The target was the peroxide stress regulator PerR from Streptococcus, a member of the FUR family, and the binder was a minibinder of 78 residues.

Target sequence: MEKDRMALEAYETVLEHLRSKHIRITETRKAIIRYMIATKSHPSAEMIYEDLLPDFPSMSLATVYNNLKVLVDEGFVTELKLCNYSTTYYDFLGHHEVHIACEKCGKITDFLDGDLRDMYQEASQQTGYKVTRSQVMLYGLCPDCQAKERG

Starting binder, the first parent sequence: PLSLYQQFVVLADEYPEEFERYPTDELDSWLYDGDSTGGNDSLRVAAALAEDFARQVSNEELAAALRELARDFRARIQ

In silico complex, binder last:
């Protein structure tokens, strides 16, 4: 209920922004926006394509890439490019996001309870900037990879 | 002044029945990419898809506008 309402609000916010920028709202674009808002993972374009293909059998992989590019250009999606991995993963941006990437296997996990407010305040005080957003990528070893090394 | 992609959006607003009748998602995505990046391959694909749509529509004013748009995309190819 609360999650569904928040997802609908996020969806309408994206649509209002795209319309204000004179970006056409196509059916595949709507489907990709909904997908990105609802997902709990960090999908690649290929994963999105495979998941949506049953609903859009004429859709090309190129259209998925092009739609993700629209969302990246307009600030709703971030490209996550890991060191030593060629695949680009995508994440729907909130206001404050912390990601943790496993350096060995590439798994990306969100750290949603991080509070960076003290760091933003200190940065603002020291530099004079008004801090409006951040993106933080931490690197380490996931529990599975740690277990392999202990074993 | 409107970008080439924004000119296409105006056409979609002016001819809603034609745009609902035909699938234009691929055309839209390539026009956006070609306009925003200016890459030669993207410009060629966008122009070709606009020309193909122009052949499918029955409204001659829209068909002519789509052909003009395709010509403008091709003019940007280096």
């Amino acid at each position: 209920m609360e999650k569904d309402r928040m997802a609908l609000e996020a969806y309408e916010t994206v649509l209002e922004h795209l319309r204000s920028k004179h970006i056409r709202i196509t059916e595949t674009r709507k489907a990709i926006i909904r997908y990105m808002i609802a997902t709990k993972s960090h999908p690649s374009a290929e994963m999105i394509y495979e998941d949506l293909l049953p609903d859009f059998p004429s859709m090309s992989l190129a259209t998925v890439y092009n739609n993700l590019k629209v969302l990246v250009d307009e600030g709703f999606v971030t490209e996550l490019k890991l060191c030593n991995y060629s695949t680009t993963y995508y994440d729907f941006l909130g206001h404050h996001e912390v990601h943790i990437a496993c350096e060995k296997c590439g798994k990306i996990t969100d750290f949603l309870d991080g509070d960076l407010r003290d760091m933003y305040q200190e940065a603002s005080q020291q530099t004079g900037y008004k801090v409006t957003r951040s993106q933080v990528m931490l690197y380490g070893l996931c529990p599975d990879c740690q277990a392999k090394e202990r074993g | 002044p409107l970008s080439l992609y924004q000119q296409f959006v105006v056409l979609a607003d002016e001819y809603p029945e034609e745009f609902e009748r035909y699938p234009t998602d691929e055309l839209d995505s390539w026009l956006y990419d070609g306009d925003s990046t200016g890459g030669n391959d993207s410009l060629r694909v966008a122009a070709a898809l606009a020309e193909d749509f122009a052949r499918q529509v029955s409204n001659e004013e829209l068909a002519a506008a789509l052909r003009e748009l395709a010509r403008d995309f091709r003019a940007r190819i280096q």

The structures and the verdicts given here alike came from computer modelling of the interface; nothing was measured at the bench.

The first mutant carried serine in place of Tyr32 in the binder's third helix. In the parent sequence, this tyrosine packed on the target's Ile23 and Val70 and hydrogen-bonded to the target's Asp73. When introduced into this binder, the replacement was predicted to impair binding to the target severely. The model no longer placed Ser32 reliably against the target. Serine is small and has no aromatic ring, so it probably could not supply the lost packing. The parent sequence was kept.

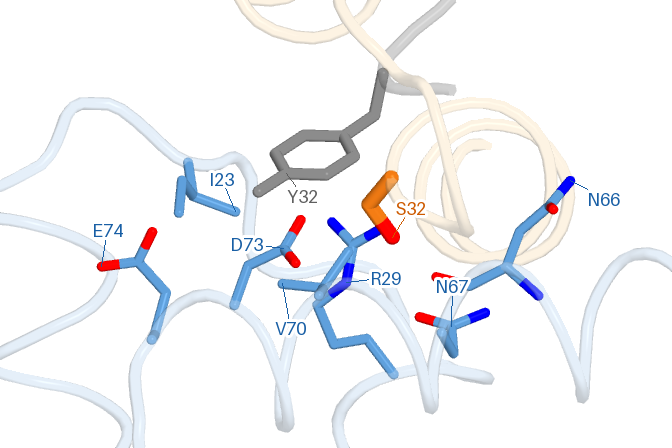
Serine (orange) in place of Tyr32 (gray), laid onto the parent's pose, with the target's Ile23, Val70 and Asp73 among the residues in blue. These views use one predicted model apiece and draw its polar contacts as dashes; the discussion ignores those that don't recur across predictions.

The second mutant had lysine in place of Glu26, also in the third helix. Glu26 hydrogen-bonded to the side chains of the target's Ser60 and Thr63 and to the backbone of Ser60, and it packed on Thr63. Carrying lysine here, the binder was, by prediction, greatly impaired in binding relative to the parent sequence. No dependable contacts remained for Lys26. The replacement reversed the side chain's charge, which may have been unsuited to the polar contacts glutamate had made. The parent sequence stood.

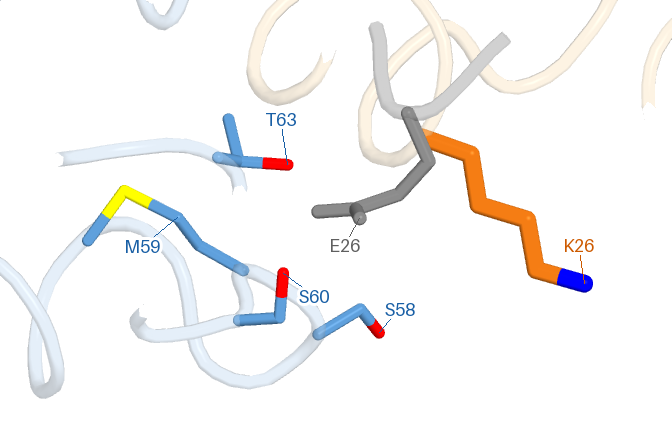
Lysine in place of Glu26, laid onto the parent's pose near the target's Ser60 and Thr63.

Next came glutamate in place of Ser29. This small residue of the third helix hydrogen-bonded to the target's Thr63 and packed against it. The replacement was predicted to weaken affinity for the target, a plain loss but not described as a large one. The position of Glu29 at the interface could not be assigned with confidence. Glutamate is both larger than serine and charged, and either property may have been unwelcome beside Thr63. The parent sequence was retained.

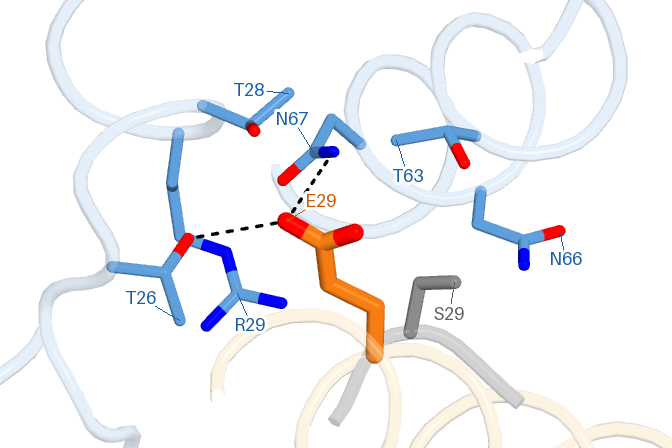
Glutamate in place of Ser29, with the target's Thr63 and Asn66 among the residues shown.

Another mutant placed threonine at the third helix's Asp25. The aspartate packed on the target's Thr26 and Thr28, and its side chain hydrogen-bonded to both the backbone and the side chain of Thr28. Within the binder, threonine in place of Asp25 was predicted to decrease affinity for the target sharply. The contacts of Thr25 were left unresolved. Threonine lacks the negative charge of aspartate, a likely reason for the loss. The replacement was not carried forward.

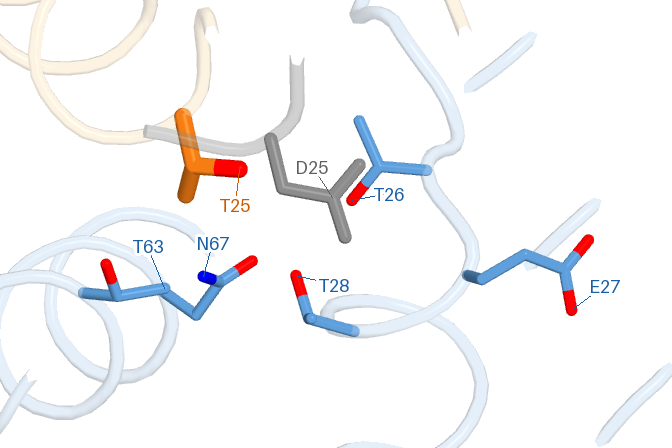
Threonine in place of Asp25, near the target's Thr26 and Thr28.

In the first helix, phenylalanine was tried in place of Ala12, whose small side chain packed on the target's Arg24. The replacement was likely a setback, and the predicted loss was large. The model gave no trustworthy arrangement for Phe12. The far greater bulk of phenylalanine may not have fitted the space alanine occupied beside Arg24. Alanine therefore stayed in the parent sequence.

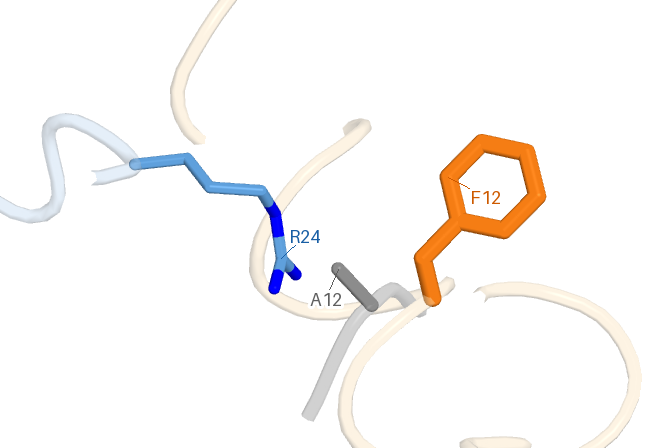
Phenylalanine in place of Ala12, beside the target's Arg24.

The next mutant had leucine in place of Tyr5, a first-helix residue that packed on the target's Ile23 and used its side chain to hydrogen-bond to the backbone of Arg24. In simulations of the complex with the target, the leucine variant was predicted to bind much less favorably than the parent sequence. Leu5 had no settled set of contacts. Leucine is apolar and could have kept some packing, but it cannot form a side-chain hydrogen bond, which may account for the loss. Tyr5 remained.

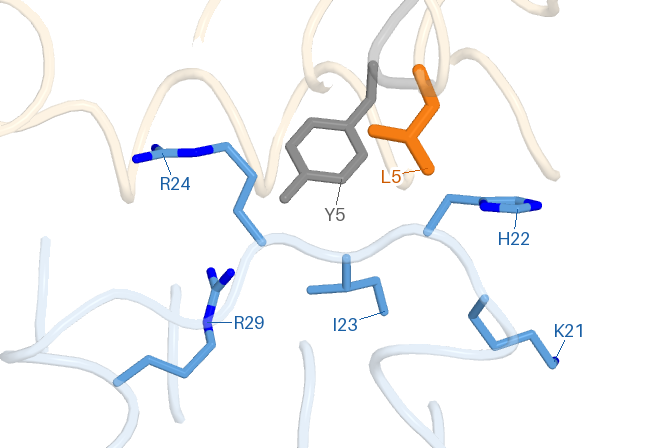
Leucine in place of Tyr5, near the target's Ile23 and Arg24.

Two replacements were then made together: valine in place of Phe8, and proline in place of Phe19. Phe8, in the first helix, packed on the target's Arg24; Phe19, in the second, came only marginally near the same arginine. When introduced into this binder together, they were predicted to impair binding to the target badly. Neither new residue had a reliable predicted placement. Valine offers less surface than phenylalanine, while proline tends to disturb helices; the pair does not show which effect mattered. Both phenylalanines were kept.

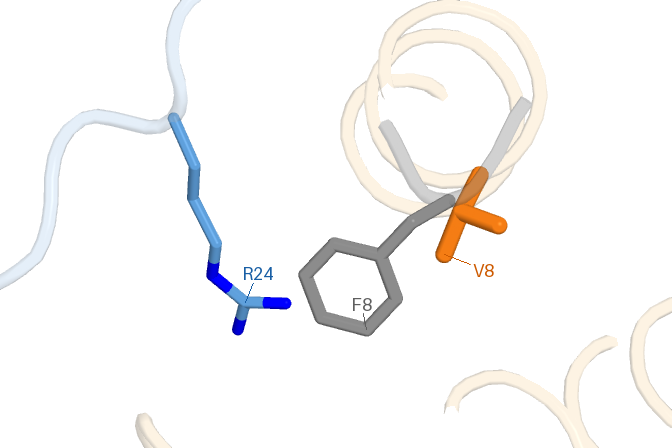
Valine in place of Phe8, beside the target's Arg24.

Tyr5 was also replaced by aspartate. In the parent sequence, the tyrosine still made its packing contact with the target's Ile23 and its hydrogen bond to the backbone of Arg24. Carrying aspartate here, the binder was, by prediction, greatly impaired in binding relative to the parent sequence. Confidence in the position of Asp5 was lost. A short, charged side chain is a poor substitute for an aromatic ring against an isoleucine, which probably contributed. The parent sequence was again retained.

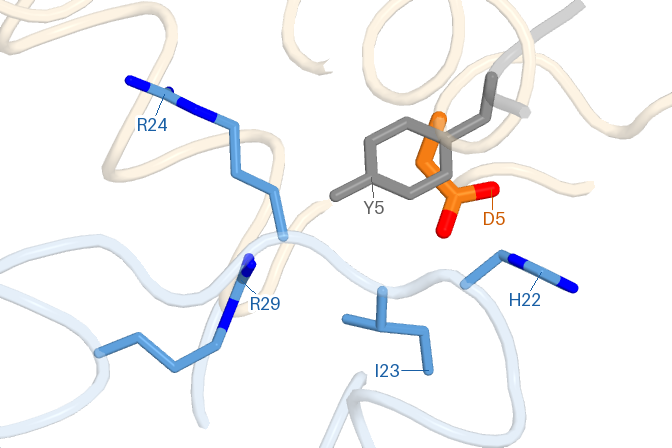
Aspartate in place of Tyr5, laid onto the parent's pose near the target's Ile23 and Arg24.

Glutamine in place of Asp25 gave a second view of that position, where the aspartate packed on the target's Thr26 and Thr28 and hydrogen-bonded to Thr28. The replacement was predicted to weaken affinity for the target by a large margin. Gln25 could not be located convincingly at the interface. Glutamine is polar but neutral and longer than aspartate. Since threonine had also failed in prediction, loss of the negative charge is a plausible common cause. Asp25 stayed.

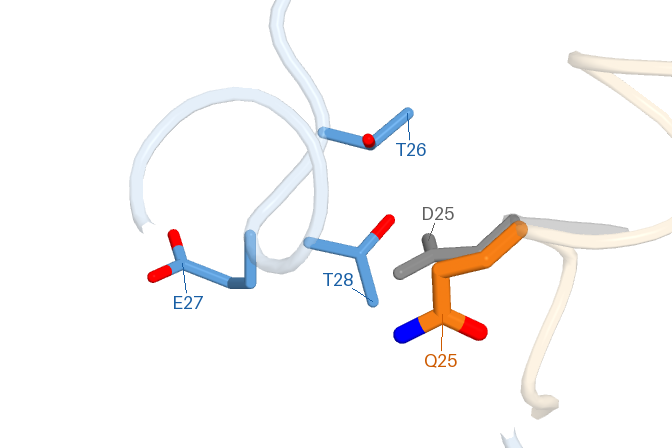
Glutamine in place of Asp25, near the target's Thr26 and Thr28.

A further mutant combined alanine in place of Val10, in the first helix, with glutamate in place of Gly39, in a loop. Neither original residue held a steady contact with the target. Within the binder, the paired change was not predicted to alter affinity for the target appreciably. The new residues likewise made no lasting contact, although the hydrogen bond from the binder's Ser29 to the target's Thr63 disappeared. Their distance from the interface probably explains the small effect. Neither replacement was carried forward.

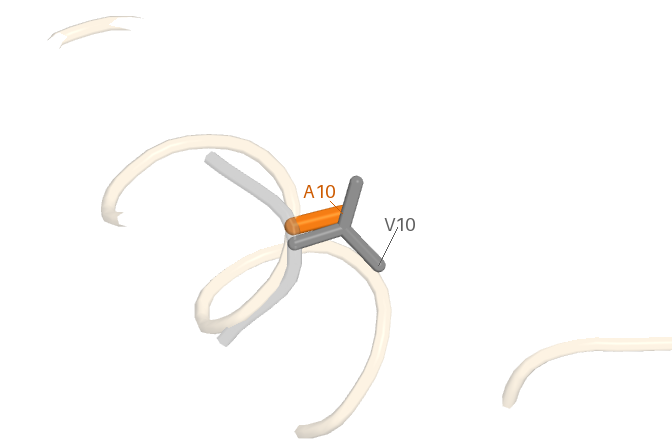
Alanine in place of Val10, with no target residue close enough to be drawn.

Threonine was next placed at Gln6, a first-helix residue that made only glancing contact with the target's His22. The replacement was likely a wash, with predicted binding about the same as the parent's. Thr6 met His22 just as lightly, while the binder's Thr37 newly packed on the target's Lys69. The slight involvement of position 6 may explain its tolerance of a shorter polar residue. The parent sequence was left as it was.

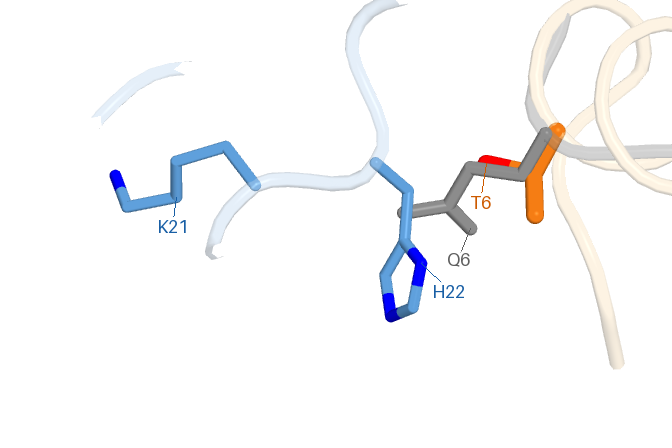
Threonine in place of Gln6, near the target's Lys21 and His22.

Another mutant carried asparagine in place of Asp28. In the third helix, this aspartate packed on the target's Arg24 and Thr26 and formed salt bridges with Arg24 and Arg29. In simulations of the complex with the target, the asparagine variant was predicted to bind much less favorably than the parent sequence. No firm contacts could be assigned to Asn28. Asparagine is similar in size but neutral, so the likeliest loss was the charge attraction to the two arginines. Asp28 was kept.

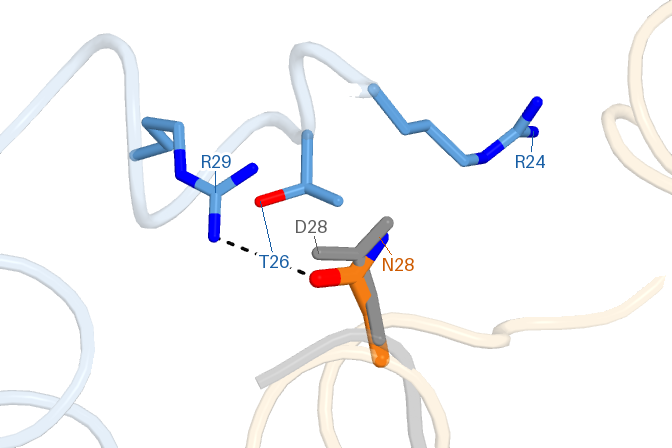
Asparagine in place of Asp28, near the target's Arg24, Thr26 and Arg29.

Glutamate was the third residue tried in place of Tyr5, the tyrosine that packed on the target's Ile23 and hydrogen-bonded to the backbone of Arg24. When introduced into this binder, it was predicted to impair binding to the target severely. Glu5 had no well-defined place in the modelled interface. Leucine, aspartate and glutamate all lack tyrosine's combination of an aromatic ring and a polar hydroxyl, which may be what this position needs. The tyrosine was retained.

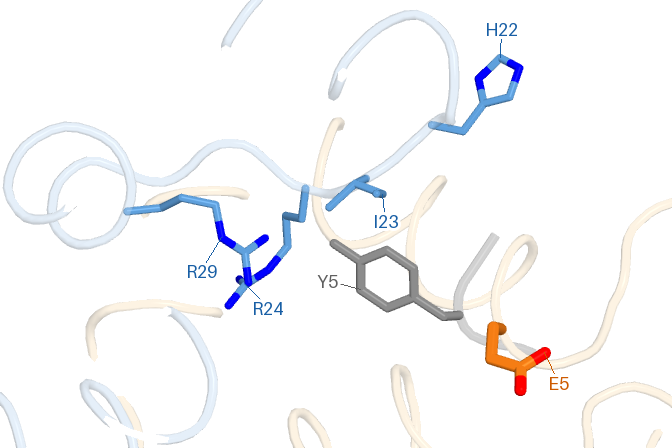
Glutamate in place of Tyr5, near the target's Ile23 and Arg24.

The next mutant joined glutamine in place of Val9 with serine in place of Thr24. Val9, in the first helix, packed on the target's His22 and Arg24; the binder's Thr24, in a loop, hydrogen-bonded to the target's Arg24. Carrying both replacements, the binder was, by prediction, greatly impaired in binding relative to the parent sequence. Neither residue's new contacts could be trusted. Exchanging apolar valine for polar glutamine may have hurt the packing, but the two effects were not separated. Neither replacement was adopted.

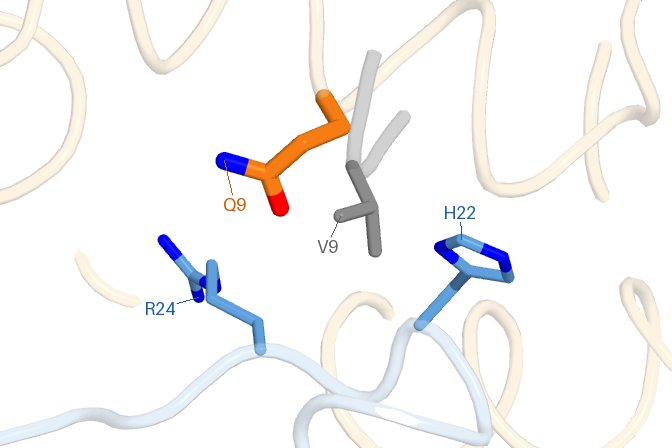
Glutamine in place of Val9, near the target's His22 and Arg24.

Proline then took the place of Asp28, the residue that formed salt bridges with the target's Arg24 and Arg29 and packed on Arg24 and Thr26. The replacement was predicted to weaken affinity for the target greatly. Pro28 was not placed with any certainty. Like asparagine, proline has no negative charge to offer the arginines, and it may also have disturbed the helix. The parent sequence continued unchanged.

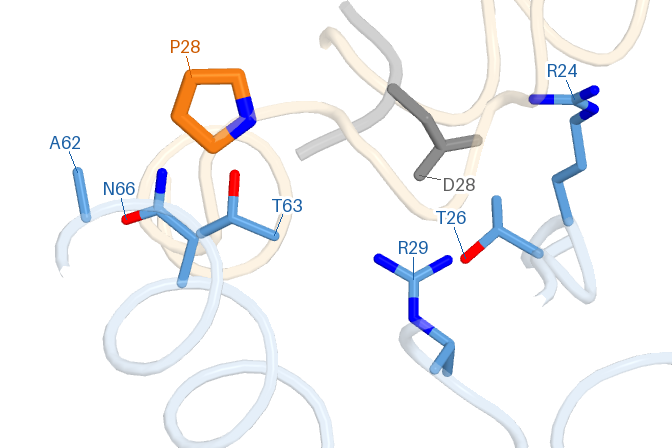
Proline in place of Asp28, laid onto the parent's pose near the target's Arg24, Thr26 and Arg29.

In the fourth helix, leucine was placed at Ala50, which had no steady contact with the target. Within the binder, this change was predicted to increase affinity for the target, a plain improvement. Leu50 did not touch the target either. Elsewhere, the binder's Ser29 exchanged its hydrogen bond with Thr63 for one with Asn66, Thr37 packed on Lys69, and Glu26 lost its hydrogen bonds to Thr63 and the backbone of Ser60. The larger apolar side chain may have supported the binder's own fold, though the contacts do not prove it. Leu50 entered the parent sequence.

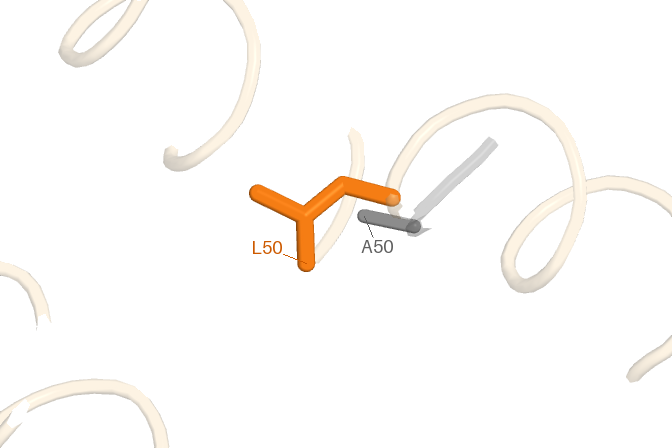
Leucine in place of Ala50, with no target residue close enough to be drawn.

On that new parent, asparagine in place of the binder's Thr24 was combined with glutamate in place of Asp33. Thr24 hydrogen-bonded to the target's Arg24, and Asp33, in the third helix, packed on the target's Asn66. The pair was likely an improvement, and a plain one, by prediction. Asn24 kept the hydrogen bond to Arg24, and Glu33 packed on both Asn66 and Lys69, while Asp25 lost a hydrogen bond to the backbone of the target's Glu27. Glutamate's longer acidic side chain may have suited Lys69, but the gain cannot be assigned to either replacement alone. Both were carried forward.

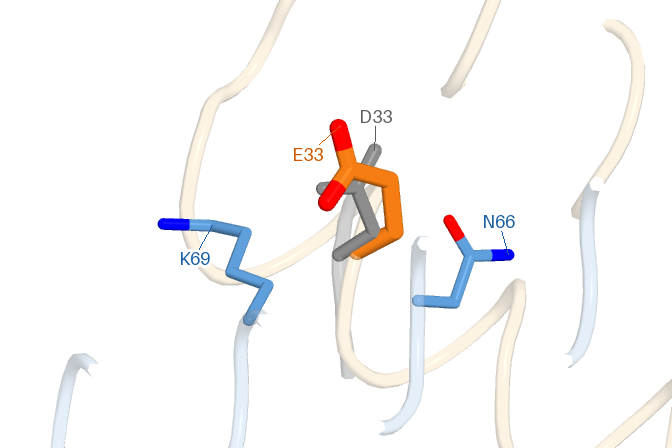
Glutamate in place of Asp33, near the target's Asn66 and Lys69.

Position 33 was then changed again, with valine in place of Glu33, which packed on the target's Asn66 and Lys69. In simulations of the complex with the target, the valine variant was predicted to bind more favorably than the parent sequence, again by a plain margin. Val33 still packed on Asn66 but no longer on Lys69. The contact with Lys69 was therefore not essential at this position; the listed contacts do not otherwise explain the gain. Valine joined Leu50 and Asn24 in the parent sequence.

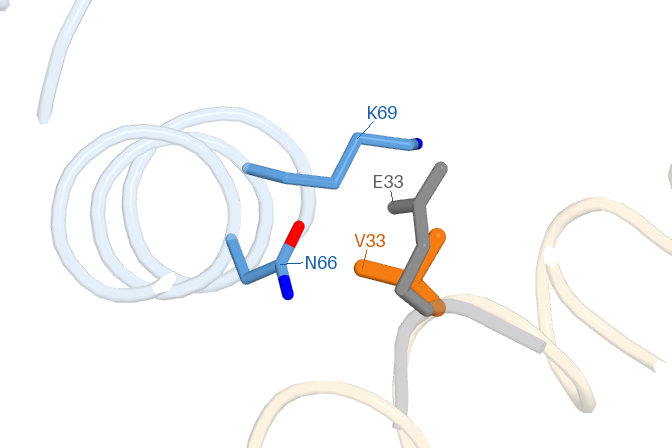
Valine in place of Glu33, near the target's Asn66 and Lys69.

This mutant, with Asn24, Val33 and Leu50, was the best of the series, and its predicted binding was far better than that of the starting binder: PLSLYQQFVVLADEYPEEFERYPNDELDSWLYVGDSTGGNDSLRVAAALLEDFARQVSNEELAAALRELARDFRARIQ

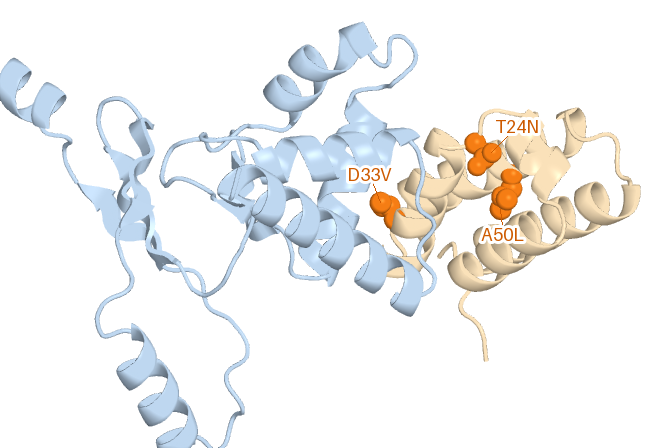
The whole complex, with the target in pale blue, the binder in pale orange, and the side chains that differ from the start as orange spheres.

Taken together, the predictions favored a binder that meets the target's Arg24 and Arg29 with a negative charge. Asp28 supplied it, and neither neutral replacement was tolerated. Asp25 served the neighboring Thr26 and Thr28, and there too an acidic side chain was favored over threonine or glutamine. At position 5, the predictions favored tyrosine, which combined packing on Ile23 with a hydrogen bond to the backbone of Arg24; apolar and acidic substitutes both fell short. Tyr32 played a similar double role toward Ile23, Val70 and Asp73, and serine was a poor exchange.

Small residues were favored at positions 12 and 29, where phenylalanine and glutamate, respectively, were predicted to be harmful. Phe8 and Val9 packed on Arg24 and are best treated as apolar positions, with some doubt, because each was changed only alongside another residue. Asparagine at position 24 was compatible with improvement, but its own contribution remains unknown. Lysine at position 26 was disfavored in the starting binder, although some of glutamate's contacts there were later lost without harm to the prediction. Beside Asn66, valine was favored over glutamate at position 33. Finally, leucine at position 50 showed that a residue with no contact with the target can still matter to the predicted complex.